The target was a bacterial transcriptional regulator of the Crp/Fnr family. Its site combined a patch of β-strands, neighbouring loops and one face of a helix, and the binder was a 121-residue nanobody.

Target sequence: MTTITVKKGEIIQHSGTLNSKIYHVKSGLLRGYTIDKKGKEHIFIFAPENWTIADSNPPEIPCELFIDALEDSTVIVMQKNVDDEKDNVKPIIKRLAVLQKRVIMLMSYSAKERYQHFIETYPNILQRVPQKMIASYLGITPEALSTIKNQK

Starting nanobody: QVQLQESGGGLEQPGGSLRLSCATSGVFFLVLPLGWYRQAPGKQRELVATFVNGSTKDYADFVEGRFTISRDNAKNTVYLQMNGLRPEDTAVYYCHAIVSEDGGGRFDEYWGQGTQVTVSS

Predicted complex (target, then binder):
Amino acid sequence: MTTITVKKGEIIQHSGTLNSKIYHVKSGLLRGYTIDKKGKEHIFIFAPENWTIADSNPPEIPCELFIDALEDSTVIVMQKNVDDEKDNVKPIIKRLAVLQKRVIMLMSYSAKERYQHFIETYPNILQRVPQKMIASYLGITPEALSTIKNQK
Amino acid sequence: QVQLQESGGGLEQPGGSLRLSCATSGVFFLVLPLGWYRQAPGKQRELVATFVNGSTKDYADFVEGRFTISRDNAKNTVYLQMNGLRPEDTAVYYCHAIVSEDGGGRFDEYWGQGTQVTVSS
Repeated sequence: MTTITVKKGEIIQHSGTLNSKIYHVKSGLLRGYTIDKKGKEHIFIFAPENWTIADSNPPEIPCELFIDALEDSTVIVMQKNVDDEKDNVKPIIKRLAVLQKRVIMLMSYSAKERYQHFIETYPNILQRVPQKMIASYLGITPEALSTIKNQK
Repeated sequence: QVQLQESGGGLEQPGGSLRLSCATSGVFFLVLPLGWYRQAPGKQRELVATFVNGSTKDYADFVEGRFTISRDNAKNTVYLQMNGLRPEDTAVYYCHAIVSEDGGGRFDEYWGQGTQVTVSS
């Protein structure tokens, strides 16, 4: 494993490439996103300090996510391990529960509930990320987000 | 809460051997790196050997095959077998882990308090 520095705006993973890595953020801020056929970005995850971000595909399958830096970042880069699947069932079930909660949020939560979920998930990045990206992550319009933030 | 406790340090002769142990405790779902760093006086902390994720191992070049990382999952303990010790191996050795405690995307970094290894010159 190696530690690298990443400049703000640098793309460290391009969708469709092989040999995708695991990234742990020591300092700075990464995001994972897709680009649809019309060129629109869809935010999947933010990775601030102490977050780990990785494409779910194994190294031999093309990755689905772009990963870039929203701030100058220091990142630990690790290889994916494909050899230990049977001993990792319990952690995988727990990760599936986390993903299920996010799907339920996107299917059925109100915009206000989605925003509360964002604050709980990412308590320290609200001022570090453009509002348009937060709205993309939550699956709501920027106007809906602005309305919720102004409520008391 | 995750805790890392090192043991097995001490004074040794050049060419000698030591076995360091790191007992791990607490609730965690995923561990990416779990291994050993060292810090000599006046130097930066540097990687010695680690499990990167699962069973994949990584060693610093200066180890030169002298050290072996291993673990006993039943005892929640990771080991560093240090053979062929040299005076330049004198340092505080730290256990290190990056751990997801809840299965989410947040992975916190943990360090032990360190164990002193001294190789006489």

All structures and binding outcomes here came from computation, and none was measured. Residues were numbered sequentially along each chain, not by an antibody scheme. Every substitution was made in the nanobody, and each mutant was compared with its parent, the best design up to that point.

The first mutant was p.Leu30Ile + p.Gly103Gln + p.Arg106Phe. Leu30 in CDR1 had rested on target Pro91, while in CDR3 Gly103 had grazed target Arg95 and Val98 and Arg106 had lain against target Trp51. The model said the interface was greatly weakened. It could not place the mutant reliably, so no single substitution could be blamed.

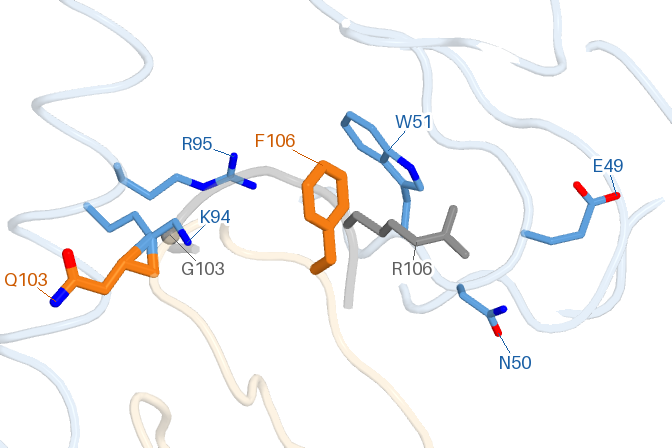
The p.Gly103Gln + p.Arg106Phe substitutions near target Trp51 and Arg95, with old side chains gray, new ones orange and target residues blue. Here and below, any dashes link polar atoms that lie close in one sampled model; only those that persist from model to model count as bonds in the text.

In p.Ile98Asp + p.Gly104Tyr + p.Glu109Pro, all in CDR3, Ile98 had contacted target His24, Gly104 had brushed target Arg95 and Val98, and Glu109 had formed a salt bridge with target Lys26. Predicted affinity sank far below the parent's. No dependable pose emerged, but proline could not have kept the salt bridge, and aspartate probably suited a packing position poorly.

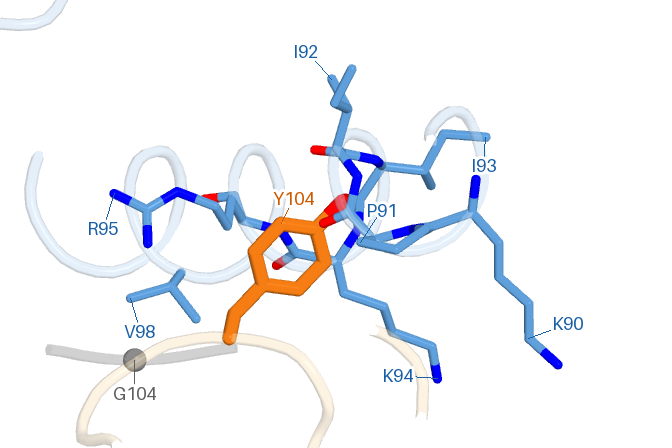
The p.Gly104Tyr substitution, laid onto the parent's pose, near target Lys94, Arg95 and Val98.

The mutant p.Leu30Val + p.Phe107Asn changed the leucine on target Pro91 and a CDR3 phenylalanine that had lain on target Thr52, its backbone hydrogen-bonded to that of target Asn50. It underperformed the parent in the prediction. Its placement was uncertain, though both substitutions removed nonpolar surface that may have been useful.

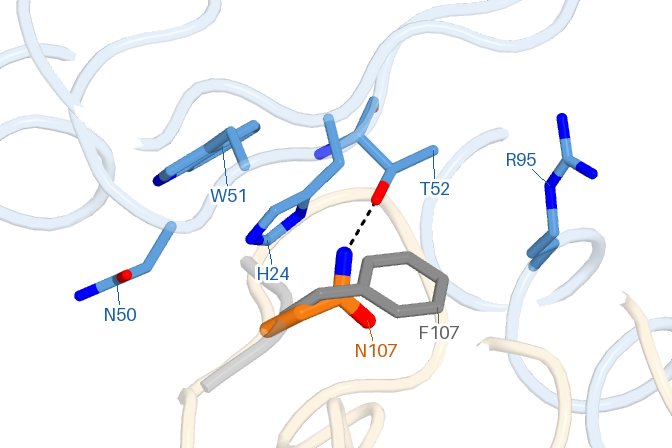
The p.Phe107Asn substitution beside target His24, Asn50 and Thr52.

Before p.Phe29Trp + p.Ser55Lys, Phe29 in CDR1 had leaned on target Lys94, and Ser55 in CDR2 had hydrogen-bonded to target Asp84 through backbone and side chain. Introducing the pair kept predicted affinity about level, and the parent was retained. Trp29 spread over target Lys90, Pro91 and Lys94, while Lys55 gave up the hydrogen bonds and rested on target Asp83. Broader packing may have offset the lost bonds.

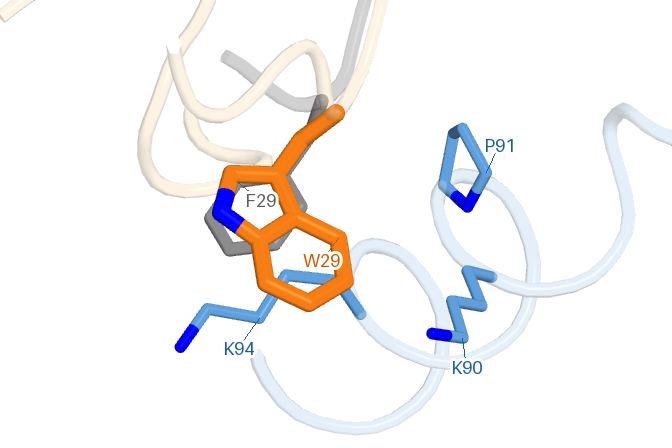
The p.Phe29Trp substitution beside target Lys90, Pro91 and Lys94.

The next change, p.Ser55Glu + p.Phe107Tyr, replaced the serine bonded to target Asp84 and the phenylalanine on target Thr52. The modelled hold became much looser, with no trustworthy pose. Glutamate may have been repelled by the target's aspartates, or the tyrosine hydroxyl may have lacked room.

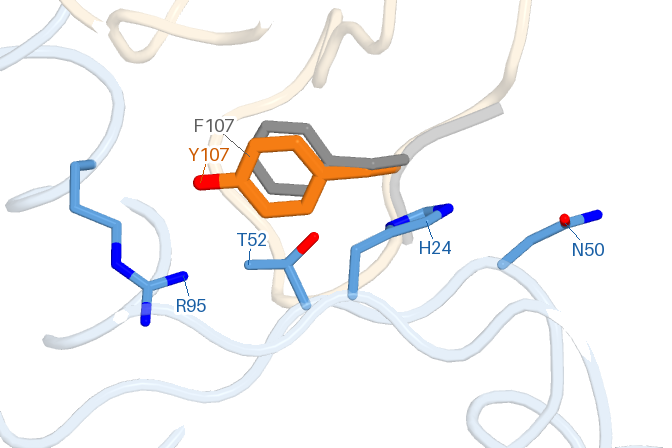
The p.Phe107Tyr substitution among target His24, Asn50, Thr52 and Arg95.

The mutant p.Phe29Ile + p.Asn53Leu + p.Ser55Glu altered the contacts with target Lys94 and Asp84, along with CDR2 Asn53, which had hydrogen-bonded to the target backbone at Gln79 and Asn81. Given these substitutions, the model expected greatly diminished binding and found no convincing arrangement. Leucine's side chain could not form those bonds, and glutamate again brought negative charge toward an acidic loop, so either could have contributed.

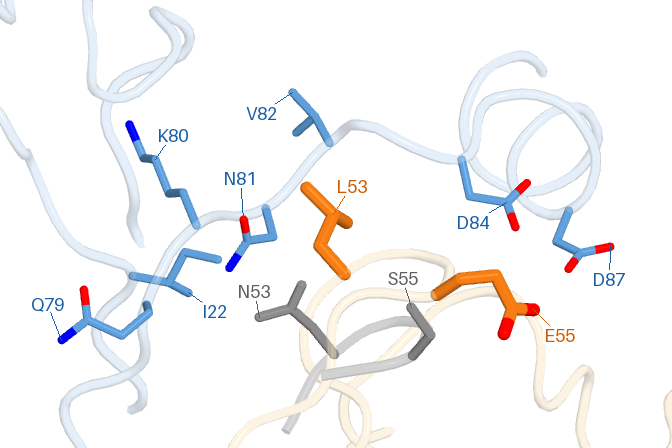
The p.Asn53Leu + p.Ser55Glu substitutions near target Gln79, Asn81 and Asp84.

In p.Pro33Arg + p.Asn53Asp, the same loop-binding asparagine changed together with CDR1 Pro33, which had sat against target Met1 and Met78. According to the model, the interface weakened severely. The pose was unresolved, but a long, charged arginine seemed a poor partner for two methionines.

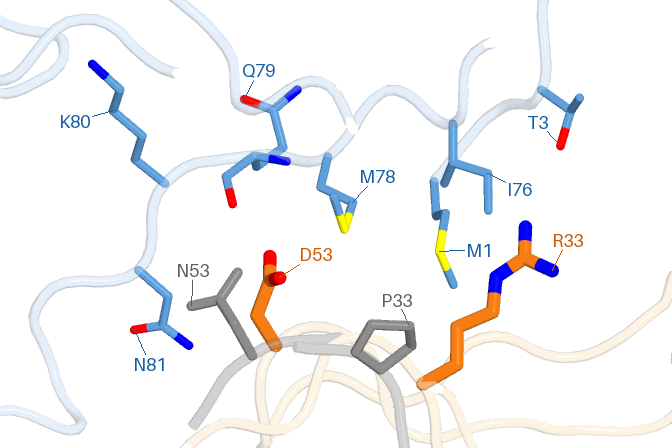
The p.Pro33Arg + p.Asn53Asp substitutions near target Met1, Met78 and Asn81.

The single substitution p.Ile98Leu reshaped the side chain lying against target His24. Predicted affinity rose above the parent's, and this mutant became the new parent. Leu98 still met His24, and binder Arg106 gained a contact with target Asn50. Moving the side-chain branch away from the backbone may have let CDR3 settle better against the strands.

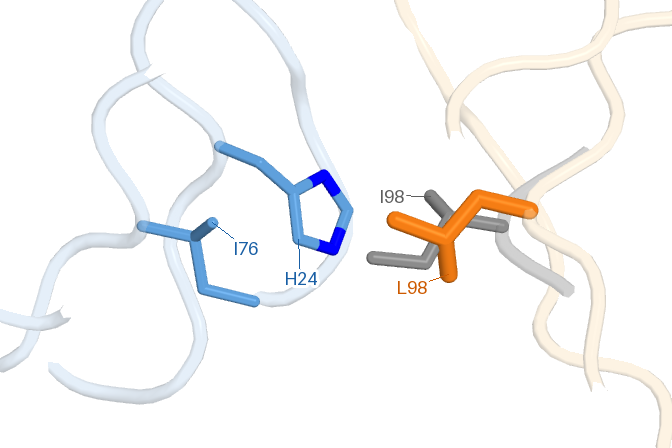
The p.Ile98Leu substitution beside target His24 and Ile76.

In p.Gly54Asn + p.Arg106Asn + p.Phe107Leu, Gly54 had skimmed target Asn81, while Arg106 and Phe107 had together covered target Asn50, Trp51 and Thr52. This binder was predicted to fall far short of the parent and could not be positioned with confidence. The smaller CDR3 side chains probably covered that strand less well.

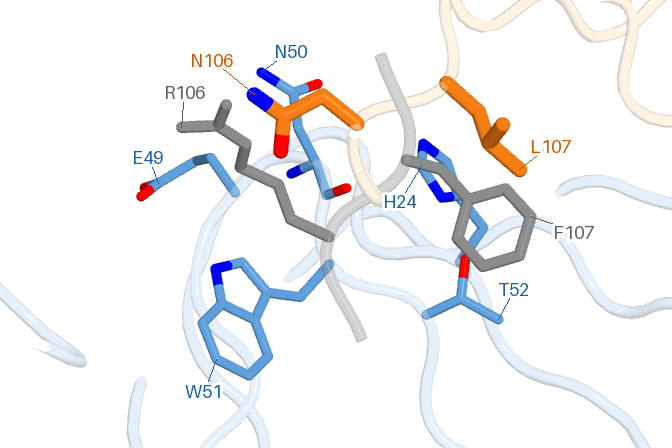
The p.Arg106Asn + p.Phe107Leu substitutions along target Asn50, Trp51 and Thr52.

With p.Arg106Thr, only the arginine lying on target Asn50 and Trp51 was replaced. Introducing threonine sharply lowered predicted affinity and left no reliable pose. The loss belonged to this one position, where a short, β-branched residue probably could not lie across the tryptophan as arginine's long chain and flat guanidinium group could.

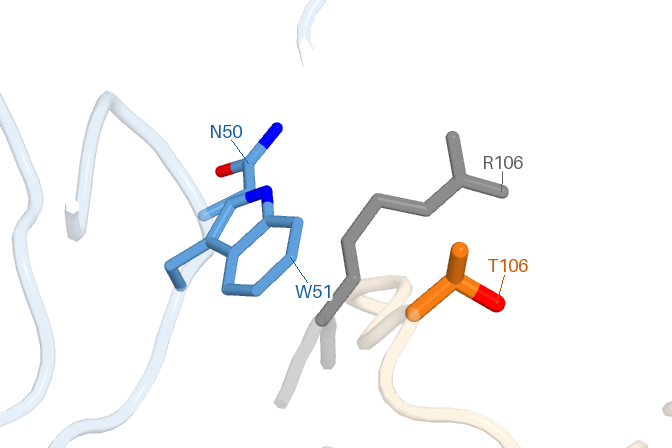
The p.Arg106Thr substitution, laid onto the parent's pose, beside target Asn50 and Trp51.

The change p.Gly54Arg + p.Ser55Arg + p.Gly104Thr involved residues that in this parent only grazed target Asn81, Asp83 and Arg95, respectively. The computed hold was looser. Arg54 reached target Asp87 and Asn88, Arg55 formed a salt bridge with that aspartate, and Thr104 stayed marginal. Binder Asn53 gained a contact with target Asp84, but binder Arg106 lost target Asn50. The new CDR2 contacts may have come at the expense of the CDR3 fit.

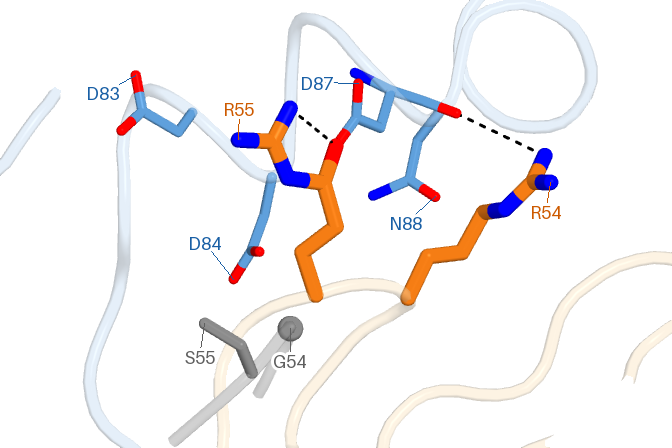
The p.Gly54Arg + p.Ser55Arg substitutions near target Asp83, Asp87 and Asn88.

Before p.Phe29Ser + p.Pro33Leu + p.Glu101Met, Phe29 had lightly touched target Pro91 and Lys94, Pro33 had contacted target Met1, and the Glu101 backbone had hydrogen-bonded to target Lys94. The model expected improved binding, and all three were carried forward. Ser29 lay against Lys94, Leu33 stayed on Met1, and Met101 only brushed Lys94. Binder Ser55 regained its bonds to target Asp84, while binder Asn53 lost its packing on target Asn81. Leucine plausibly suited the methionine patch, though its share of the gain was not isolated.

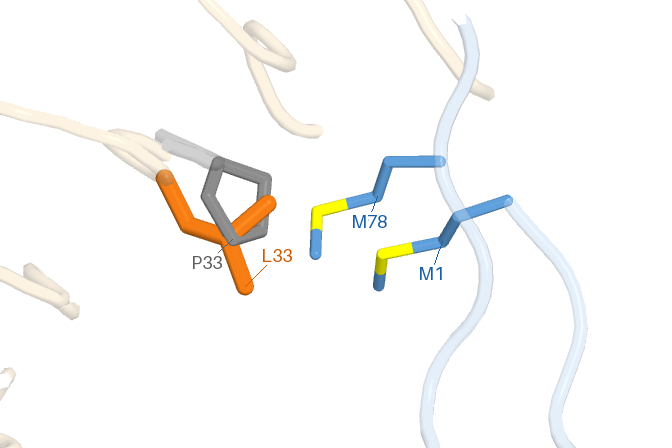
The p.Pro33Leu substitution beside target Met1 and Met78.

In p.Asn53Tyr + p.Phe107Thr, the asparagine had by then been resting on target Ile22, and the phenylalanine on target Thr52. The mutant was predicted to underperform its parent. Tyr53 kept the Ile22 contact, and Thr107 kept the backbone bond to target Asn50 while hydrogen-bonding to Thr52. However, binder Leu32 came away from target Ile22 and Met78, and the new polar bond apparently did not repay the lost packing.

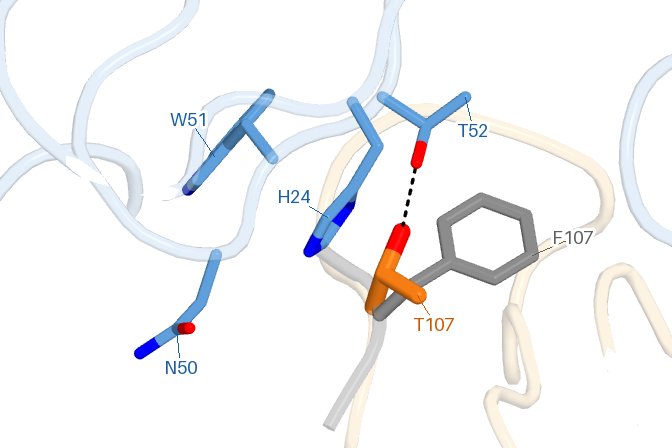
The p.Phe107Thr substitution beside target Asn50 and Thr52.

The mutant p.Leu98Phe + p.Phe107Asn + p.Asp108Thr replaced the side chains on target His24 and Thr52, plus an aspartate that scarcely reached target Asn50. Introducing these lowered computed affinity steeply, and no credible pose remained. Crowding at binder position 98 and loss of the ring at 107 were both possible causes.

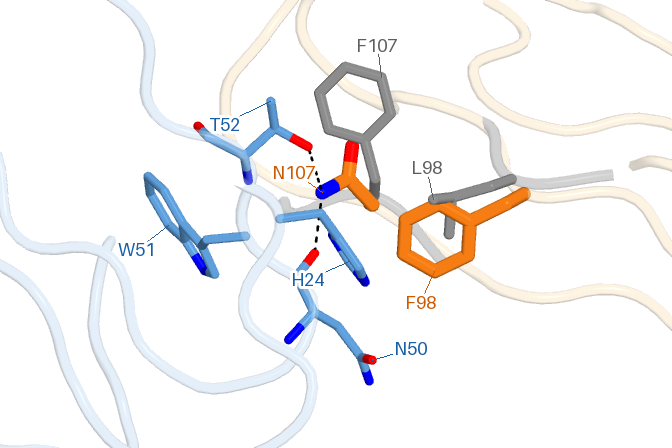
The p.Leu98Phe + p.Phe107Asn substitutions near target His24, Asn50 and Thr52.

The change p.Leu30Met + p.Asn53Asp affected the residues resting on target Pro91 and Ile22, respectively. The predicted hold was tighter, and the mutant became the parent. Met30 spanned target Pro91 and Arg95, Asp53 kept Ile22 while packing and hydrogen-bonding with target Asn81, and binder Thr50 picked up target Met1. Methionine's reach, aspartate's compact polar group or both may have helped. The result also suggested that arginine had been the main problem in p.Pro33Arg + p.Asn53Asp, although the parents differed.

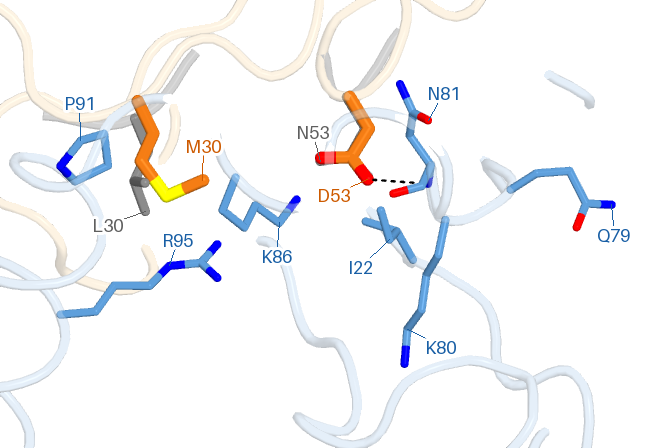
The p.Leu30Met + p.Asn53Asp substitutions near target Ile22, Asn81, Pro91 and Arg95.

In p.Asp53Ile + p.Asp102Lys + p.Asp108Ser, Asp53 had engaged target Ile22 and Asn81, Asp102 had skimmed target Lys94 and Val98, and Asp108 had just reached target Asn50. Given these, the model expected much diminished binding and offered no firm placement. Isoleucine's side chain could not hydrogen-bond to the loop, and lysine may have been repelled by the target's basic helix.

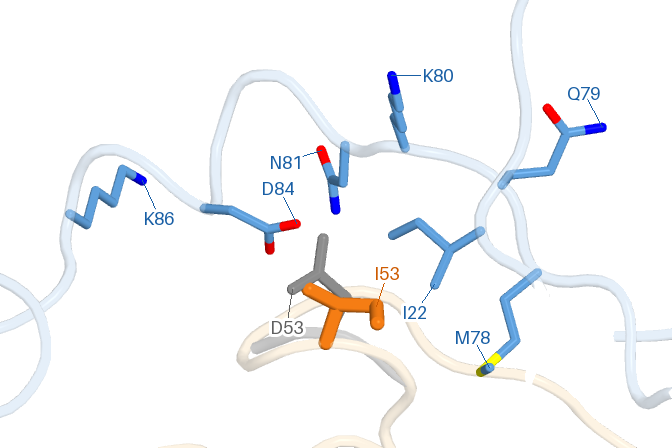
The p.Asp53Ile substitution near target Ile22, Met78 and Asn81.

The best design overall carried p.Phe29Ser + p.Leu30Met + p.Pro33Leu + p.Asn53Asp + p.Ile98Leu + p.Glu101Met. It was predicted to bind far better than the starting nanobody, with moderate confidence in the modelled interface.

Final nanobody: QVQLQESGGGLEQPGGSLRLSCATSGVFSMVLLLGWYRQAPGKQRELVATFVDGSTKDYADFVEGRFTISRDNAKNTVYLQMNGLRPEDTAVYYCHALVSMDGGGRFDEYWGQGTQVTVSS

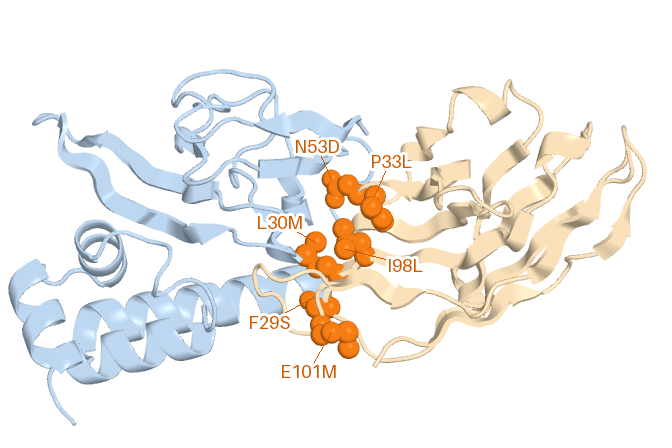
The whole final complex, with the target pale blue, the binder pale orange and side chains that differed from the start as orange spheres.

Overall, the predictions favored a CDR3 whose backbone paired with target Asn50 and Thr52 through binder Phe107 and Gly105, with Arg106 on target Trp51, Leu98 on target His24 and Glu109 opposite target Lys26. Leucine over isoleucine at 98 and arginine over threonine at 106 were the only preferences tested alone. Elsewhere they favored nonpolar side chains at binder 32, 33 and 52 over the target's Met1, Ile22 and Met78 patch, a flexible methionine at binder 30 against the helix, and small hydrogen-bonding residues at binder 53 and 55 facing target Asn81 and Asp84. They argued against shortening Arg106 and, less directly because other substitutions came along, against replacing Phe107 or giving the binder arginine at 33, a bulky hydrophobic residue at 53 or glutamate at 55.